# Reworking a minibinder against a four helix bundle protein

The target is a four helix bundle protein from the Microgenomates group, a lineage of bacteria; the sequence used here may be only one domain of it.

Target sequence: MVYKNTEFREKMQKRTKDFSLNLIEVLSRFPKTIPNEILIKQTIRSGTSIGANYREACEAESGKDFVHKIRICKKESKETLYWLELLIEINPNFTNELTELLREAKEFVKIFSSISTKFNS

The site is a helical surface where greasy and charged residues sit side by side. Target residues F8, M12, I111 and I115 offer hydrophobic patches, S113 and S114 add small polar ones, and K11, R15, K78, R103, K110 and K118 surround them with positive charge. The binder is an 89-residue minibinder made of short helices. At the start, its helices 2 and 4 make most of the contacts, and helix 1, the loop after it and helix 5 add the rest.

Starting binder sequence: SEFAEIARRLLELLTSDDEDDEEAFEEAFEEVAEELSKNRDALDELLEVFEEHGSPGAVLLFAVLYDVNEDHHGDVDDDAAKAFLRRAR

Predicted complex (target, then binder):
């Protein structure tokens, strides 16, 4: 049925939205050094794109289109992971604040990679 | 059961901090998803394992597995699955 997966997909939509909002809030606390400003912009762009592309995947008209959008979610998750690792390295006193975001990004990589692999066969 | 053990492993791998666990997670995910497509009772067992765990990760992963499996409508009451989804809100 049309609504059958709506509540289940909404769970991931909410989780990626909450991640994006938390990411923005945490990064807003960082010192405004030139490297931080550059890395924060990169991180927010890639991190908020995870949820945006997942919502596009939910509107896919074919399995091929769905898998394509899921692979973008995976790519953005991996990119976000890299930026967070850099931010931890140059802001070691913010490690605790970034640890949960890093864990969440790793979870997204695992989930989106697994969905992509399932539909690629 | 063997399926319950694999389902618990999947939950453990989801939250693992070891970068080498991505491939292990994918393998466990594929095994769980395959069993869900072949065995109508498997979804009930998955729900039982994930409800016992009860974490936000368990709810999210259940929702993902439910969403990607077109054959999950066997003997599982959609209301029970939705109730589990709502408990972690």
């Amino acid at each position: 049925m049309v609504y059958k997966n709506t509540e289940f997909r909404e769970k991931m939509q909410k989780r990626t939205k909450d991640f994006s909002l938390n990411l923005i809030e945490v990064l807003s606390r960082f010192p405004k050094t030139i490297p931080n400003e550059i890395l924060i912009k990169q991180t927010i762009r890639s991190g908020t794109s995870i949820g945006a592309n997942y919502r596009e995947a939910c509107e896919a008209e074919s399995g091929k289109d769905f898998v394509h959008k899921i692979r973008i979610c995976k790519k953005e998750s991996k990119e976000t992971l890299y930026w967070l690792e850099l931010l931890i390295e140059i802001n070691p006193n913010f490690t605790n604040e970034l640890t949960e975001l890093l864990r969440e990004a790793k979870e997204f990589v695992k989930i989106f990679s697994s969905i992509s692999t399932k539909f690629n066969s | 059961s063997e399926f319950a053990e694999i389902a618990r492993r999947l939950l453990e791998l989801l939250t693992s901090d070891d970068e080498d666990d991505e491939e292990a997670f994918e393998e466990a995910f594929e095994e769980v998803a395959e069993e869900l497509s072949k065995n109508r009772d498997a979804l009930d067992e998955l729900l039982e394992v994930f409800e016992e765990h009860g974490s936000p990760g368990a709810v999210l992963l259940f929702a993902v597995l439910y969403d990607v499996n077109e054959d999950h409508h066997g003997d599982v009451d959609d209301d029970a699955a939705k109730a589990f989804l709502r408990r972690a809100r």

Each design below changes several binder residues in the current working design, and its changes are kept only if it is predicted to bind better. The structures are models, and whether each design gains or loses binding is likewise a computed prediction that no experiment has checked.

1. What happens when charge is altered at three places around the binder's edge? The changes are E22R+V59K+A88D. In the starting design, E22 on helix 2 forms a salt bridge with target K78, V59 on helix 4 packs against target K11, and A88 near the end only grazes K11. The trio is predicted to diminish binding greatly, and the model no longer settles on a trustworthy placement, so there are no new contacts to read. A likely contributor is charge: R22 and K59 both bring a positive group towards a target lysine.

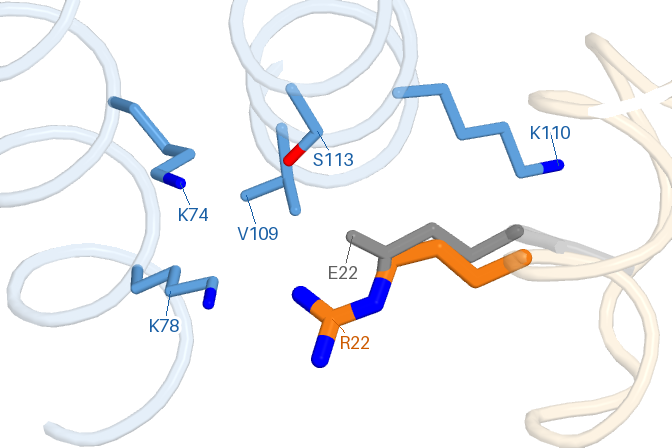
E22R near target residues K74, K78 and V109, with the old side chain in gray, the new one in orange and the target in blue. Throughout, dashed lines are the polar contacts of just the one model drawn; the text follows the consensus of the predictions, so the two can differ.

2. Can the binder trade polar and aromatic groups along helices 2 and 4? This design carries E19Q+E26I+Y66D. In the starting design, E19 sits near target E85, a like charge; E26 hydrogen-bonds to target S113 and packs on S113 and S114; Y66 packs on target F8. Predicted binding again falls a long way below the working design, which is still the start. I26 now packs on S113 and T117, while Q19 and D66 hold no steady contact. The binder also loses D17's salt bridge with target R103. Putting a charged aspartate where an aromatic ring met greasy F8 probably hurts.

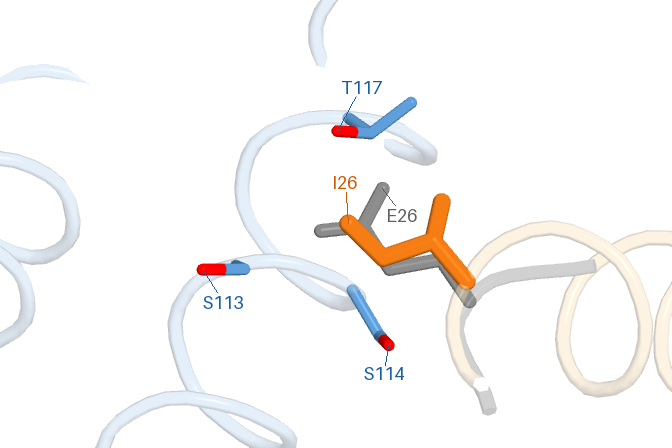
E26I beside target residues S113, S114 and T117.

3. How much do the acidic residues at two ends of the interface matter? The changes are L14A+D17N+D67P+R86Q. L14 packs on target E107 and I111, D17 pairs with target R103, D67 pairs with target R9, and R86 pairs with target E7. The modelled interface deteriorates severely against the unchanged start, and the binder shifts on the target. A14 and P67 make only slight contact, with K110 and K118 respectively; N17 makes a backbone hydrogen bond to K106, and Q86 packs on E7. Binder D21 and E26 gain salt bridges with K110 and K74, but three charged pairs are gone, which may explain part of the loss.

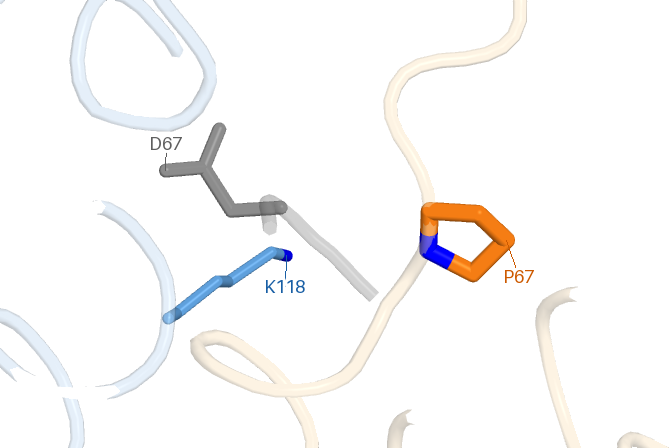
D67P near target residue K118, with the old binder laid onto the new pose.

4. Does a larger ring on helix 2 help if its neighbours change too? Here the changes are L14A+E22R+F25W+E30I. L14 and E22 have the contacts already described, F25 packs on target K110, I111 and S114, and E30 has no steady contact. The combination is predicted to bind far more weakly than the start, with no dependable placement. Shrinking L14 to alanine probably gives up greasy contact, though the model can't apportion the loss among the four.

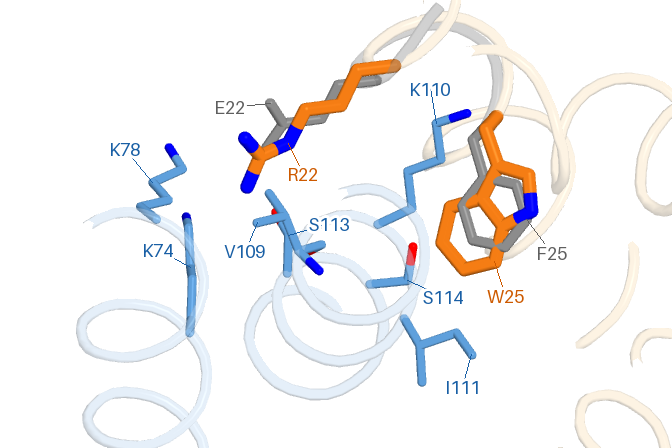
F25W and E22R near target residues K78, K110, I111 and S114, with the variant laid onto the earlier design's pose.

5. Can small polar residues stand in at the loop and on helix 5? This design has D17T+E26D+L85Q. D17 pairs with target R103, E26 hydrogen-bonds to target S113, and L85 packs on target E7 and F8. It is predicted to boost binding over the start, so all three changes carry forward in the new working design. T17 packs on R103 and makes a backbone hydrogen bond to K106, D26 keeps the bond to S113, and Q85 lightly meets N5, E7 and K11. The binder shifts: D21 gains a salt bridge with K110 and F29 reaches T117, while L14 and F25 lose I111. Polar Q85 may suit its polar neighbours, but the three changes can't be separated.

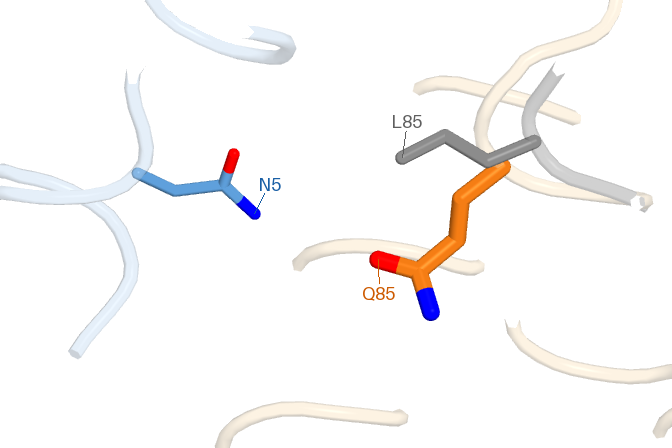
L85Q near target residue N5, with the old binder laid onto the new pose.

6. What if the core residues are swapped for close relatives? The changes are D18L+F25Y+L60M+Q85D. In the working design, D18 grazes target K106, F25 packs on K110 and S114, and L60 spans target F8, K11, M12, R15 and I111. Q85 is the newly placed glutamine. Predicted binding is weaker than the working design's. L18 gains a backbone hydrogen bond to K106 and Y25 a hydrogen bond to S114, but M60 loses R15 and I111. D85 lies close to target E7, where two negative charges likely repel.

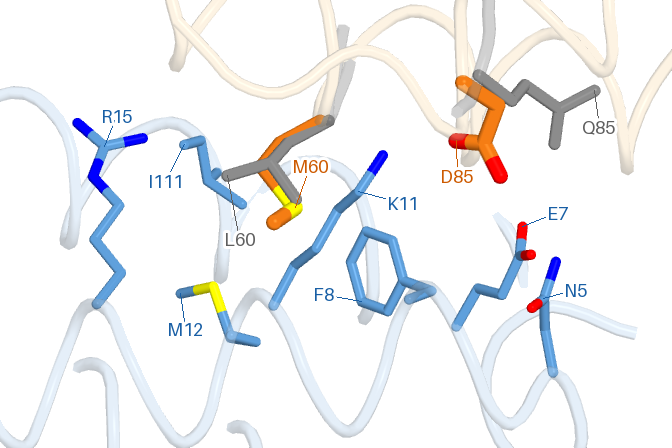
L60M and Q85D near target residues E7, F8, M12 and I111.

7. Are three peripheral contacts dispensable together? The design tests D21A+P56V+V68A. D21 pairs with target K110, P56 lightly touches target R15, and V68 packs on target K118. It is predicted to diminish binding drastically relative to the working design, and the model finds no reliable pose. With no new contacts to compare, the cause stays open.

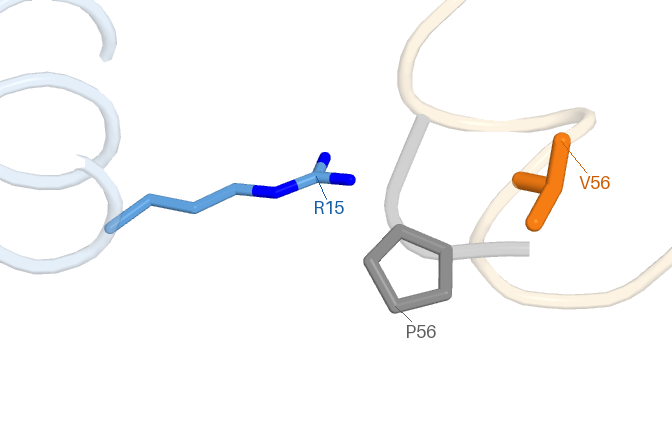
P56V near target residue R15, with the variant laid onto the earlier design's pose.

8. How do the leucines tolerate substitution? This time the changes are L14G+L60E+V64I. L14 packs on target E107, L60 covers its five target residues, and V64 on helix 4 packs on target F8, S114, I115 and K118. The modelled interface collapses compared with the working design, leaving no placement to trust. L60E puts a charge beside greasy F8, M12 and I111, a probable source of trouble, although the other two changes may share in it.

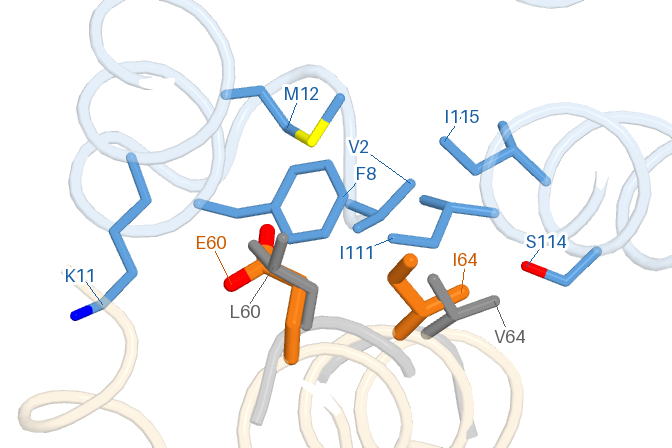
V64I and L60E near target residues F8, M12, I111 and I115, with the variant laid onto the earlier design's pose.

9. Would a longer acid and a polar residue on helix 2 be an improvement? The changes are D21E+F29N+E70D+Q85R. D21 pairs with target K110, F29 packs on target S114 and T117, E70 grazes target M1, and Q85 touches N5, E7 and K11 lightly. Binding is predicted to be weaker than in the working design. E21 now pairs with both K106 and K110, and N29 hydrogen-bonds to S114 but loses T117. R85 makes a backbone hydrogen bond to K11, and D70 touches nothing steadily. The smaller, non-aromatic N29 may cost more than the extra charge pairing returns.

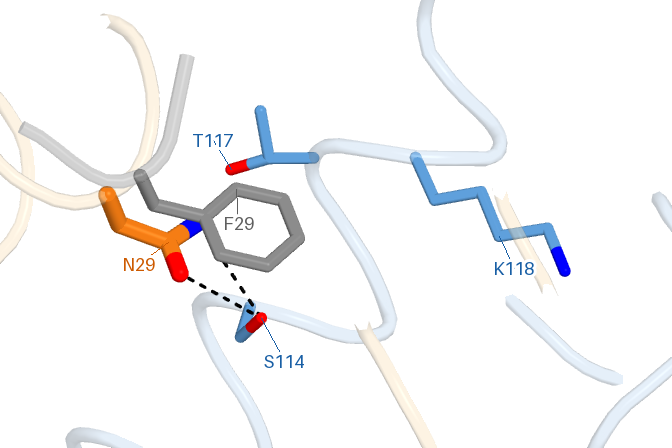
F29N beside target residues S114, T117 and K118.

10. Can aromatic residues take over from small and acidic ones? Here S16W+P56D+D67Y are made. S16's backbone hydrogen-bonds to target K110, and P56 grazes R15. Since the working design's shift, D67 forms a salt bridge with target K118, bonds to the backbone of M1, and packs on M1 and V2. The trio is predicted to weaken binding severely against the working design, and no confident arrangement emerges. Tyrosine can't replace D67's negative charge opposite K118, which is a plausible part of the problem.

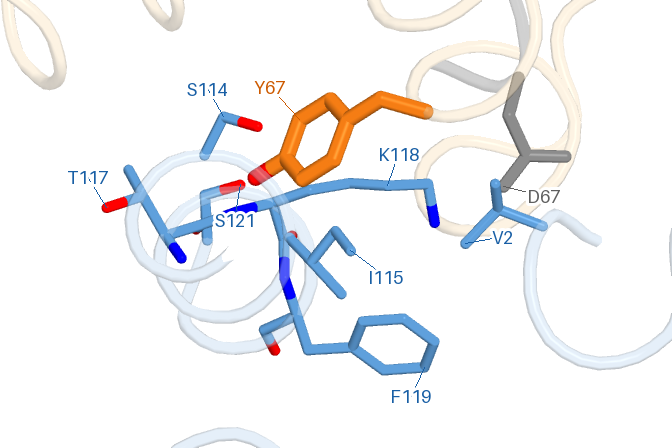
D67Y near target residues V2, I115 and K118, with the variant laid onto the earlier design's pose.

11. What if bulk replaces charge on both main helices? The changes are E22Y+G57K+A63L+D67V. E22 now pairs with target K74 and K78 and packs on V109, G57 makes a backbone hydrogen bond to target E107, A63 packs on F8, and D67 holds K118. Predicted binding drops far below that of the working design, with the pose left uncertain. Two acids that faced target lysines are gone, so lost charge pairing is a reasonable suspect.

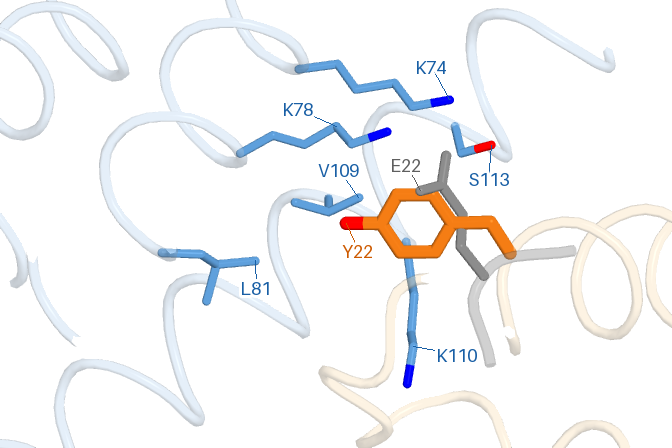
E22Y near target residues K74, K78 and V109, with the variant laid onto the earlier design's pose.

12. Does the aromatic pair on helix 2 matter? This design makes L13D+F25S+F29L+V68W. L13's backbone hydrogen-bonds to target K110, F25 packs on K110 and S114, F29 on S114 and T117, and V68 on K118. The modelled interface deteriorates massively from the working design and yields no credible pose. Losing both rings from helix 2 likely removes much of its packing surface, though L13D and V68W cloud the reading.

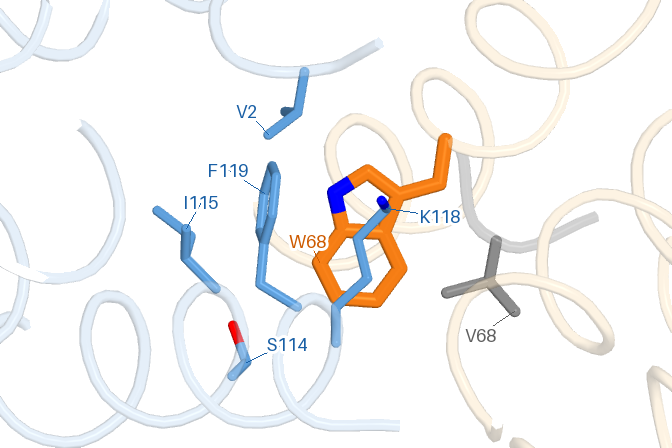
V68W near target residues I115, K118 and F119, with the variant laid onto the earlier design's pose.

13. Can similar hydrophobic residues fill the same space? The changes are F25L+L60V+L61Y. F25 and L60 have their contacts as before, and L61 only brushes target S114. Compared with the working design, this one is predicted to bind much worse, and its placement can't be relied on. V60 is smaller than leucine and probably covers less of the five-residue patch that L60 spans.

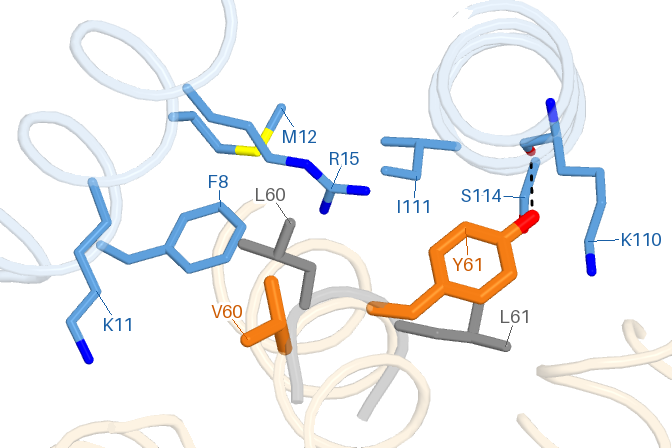
L60V and L61Y near target residues F8, M12, R15, I111 and S114.

14. What do changes at sites with few contacts do? The design carries D21A+S37K+D78T+A88P. D21 has its salt bridge with target K110, A88 grazes K11, and S37 and D78 touch nothing steadily. The modelled interface improves on the working design, and all four changes are carried forward. A21 and K37 make slight contact with K110 and S121, P88 still grazes K11, and T78 stays clear of the target. Elsewhere, L14 gains a backbone hydrogen bond to K110 and Q85 a hydrogen bond to N5, while D26 loses S113. These contacts don't clearly account for the gain.

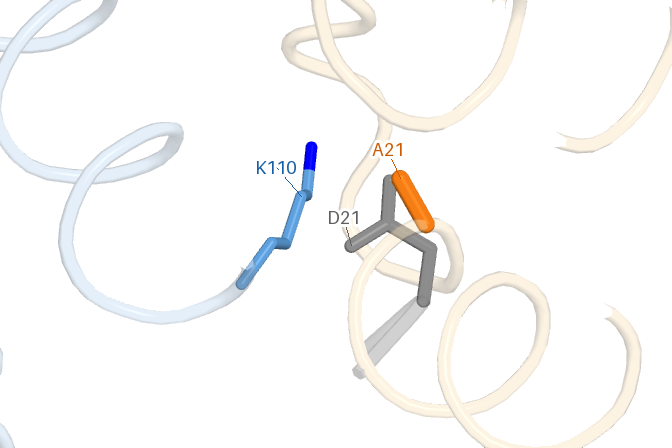
D21A near target residue K110.

15. Can methionine and proline replace key contacts now? The changes are E22M+L60M+D67P. E22 pairs with target K74 and K78, L60 spans its patch, and D67 pairs with K118 and bonds to the backbone of M1 and V2. Predicted binding is far poorer than that of the new working design. M22 packs on K106 and V109, M60 again misses R15 and I111, and P67 scarcely meets K118. Neither M22 nor P67 carries a charge to pair with the lysines, a likely reason for some of the loss.

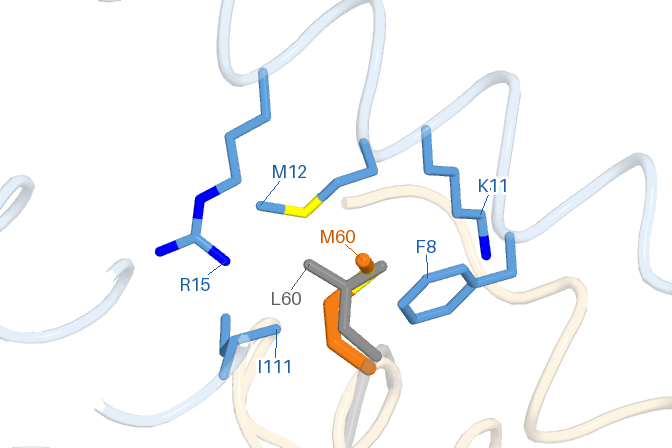
L60M near target residues F8, K11, M12, R15 and I111.

16. Are the charged residues near the binder's ends needed? The design makes E5A+R87A+R89Q. E5 has no steady contact, R87's backbone hydrogen-bonds to target K11, and R89 only grazes K11. The prediction is a large loss of binding against the working design, again without a settled pose. So few contacts are directly involved that they don't explain the size of the fall.

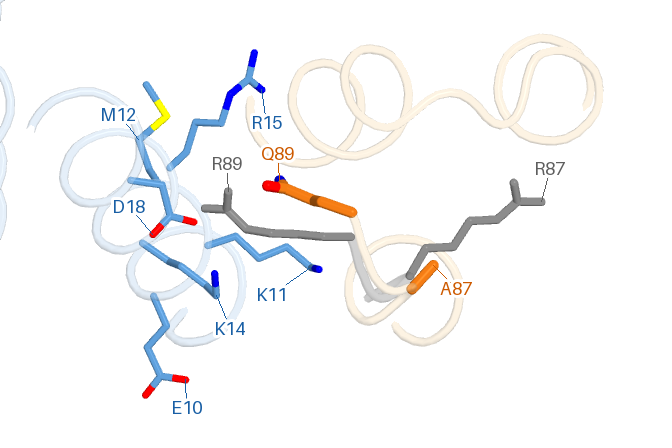
R89Q and R87A near target residues K11, K14 and R15.

17. Could helix 2 gain by reaching towards target K118? The changes are T15I+F29M+E30D+R89N. T15 lightly touches target R103, E107 and K110, F29 packs on S114 and T117, E30 grazes T117, and R89 grazes K11. The modelled interface is much worse than the working design's, and the binder shifts. M29 packs on S114 and K118, D30 forms a salt bridge with K118, I15 keeps only light contact with E107 and K110, and N89 has none. D26 also pairs with K118, but E22 loses K74 and K78. The new charge pairs may not make up for those.

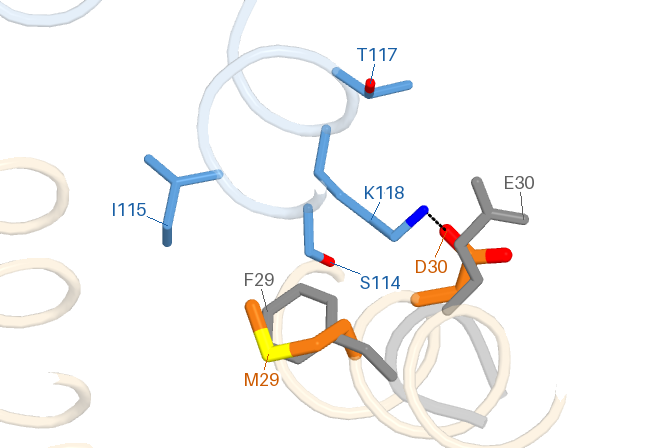
F29M and E30D near target residues S114, T117 and K118.

The best design overall is therefore the one reached with D21A+S37K+D78T+A88P on top of D17T+E26D+L85Q.

Final binder sequence: SEFAEIARRLLELLTSTDEDAEEAFDEAFEEVAEELKKNRDALDELLEVFEEHGSPGAVLLFAVLYDVNEDHHGDVDTDAAKAFQRRPR

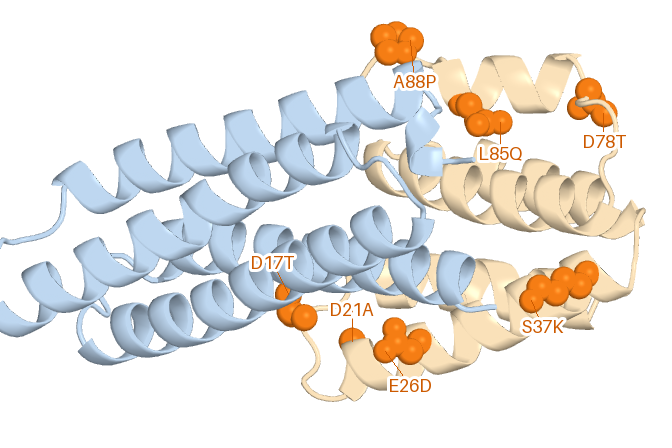
The whole final complex, with the target in pale blue, the binder in pale orange and the side chains that differ from the start as orange spheres.

What does this target want from a binder? The predictions favor acids facing its lysines. Binder E22, opposite K74 and K78, and D67, opposite K118, should stay acidic: arginine, tyrosine and methionine at 22, and proline, tyrosine and valine at 67, appear only in designs with large predicted losses. Not every charge pair is essential, since D21 and D17 both give way to neutral residues in designs predicted to improve.

The greasy patch around F8, M12 and I111 favors leucine at binder position 60; methionine, valine and glutamate all accompany losses. L14 likewise appears to need its bulk, as neither alanine nor glycine comes through well. On helix 2, phenylalanine is favored at 25 and 29, and every replacement tried there belongs to a weaker design. At position 85, neutral glutamine is the better supported choice, with aspartate and arginine both in designs predicted to bind less well.

It seems wise to avoid positive charge near the target's lysines and buried charge against its greasy patch. All of this comes from grouped changes, so each lesson marks a position to protect first and test singly, not a proven cause.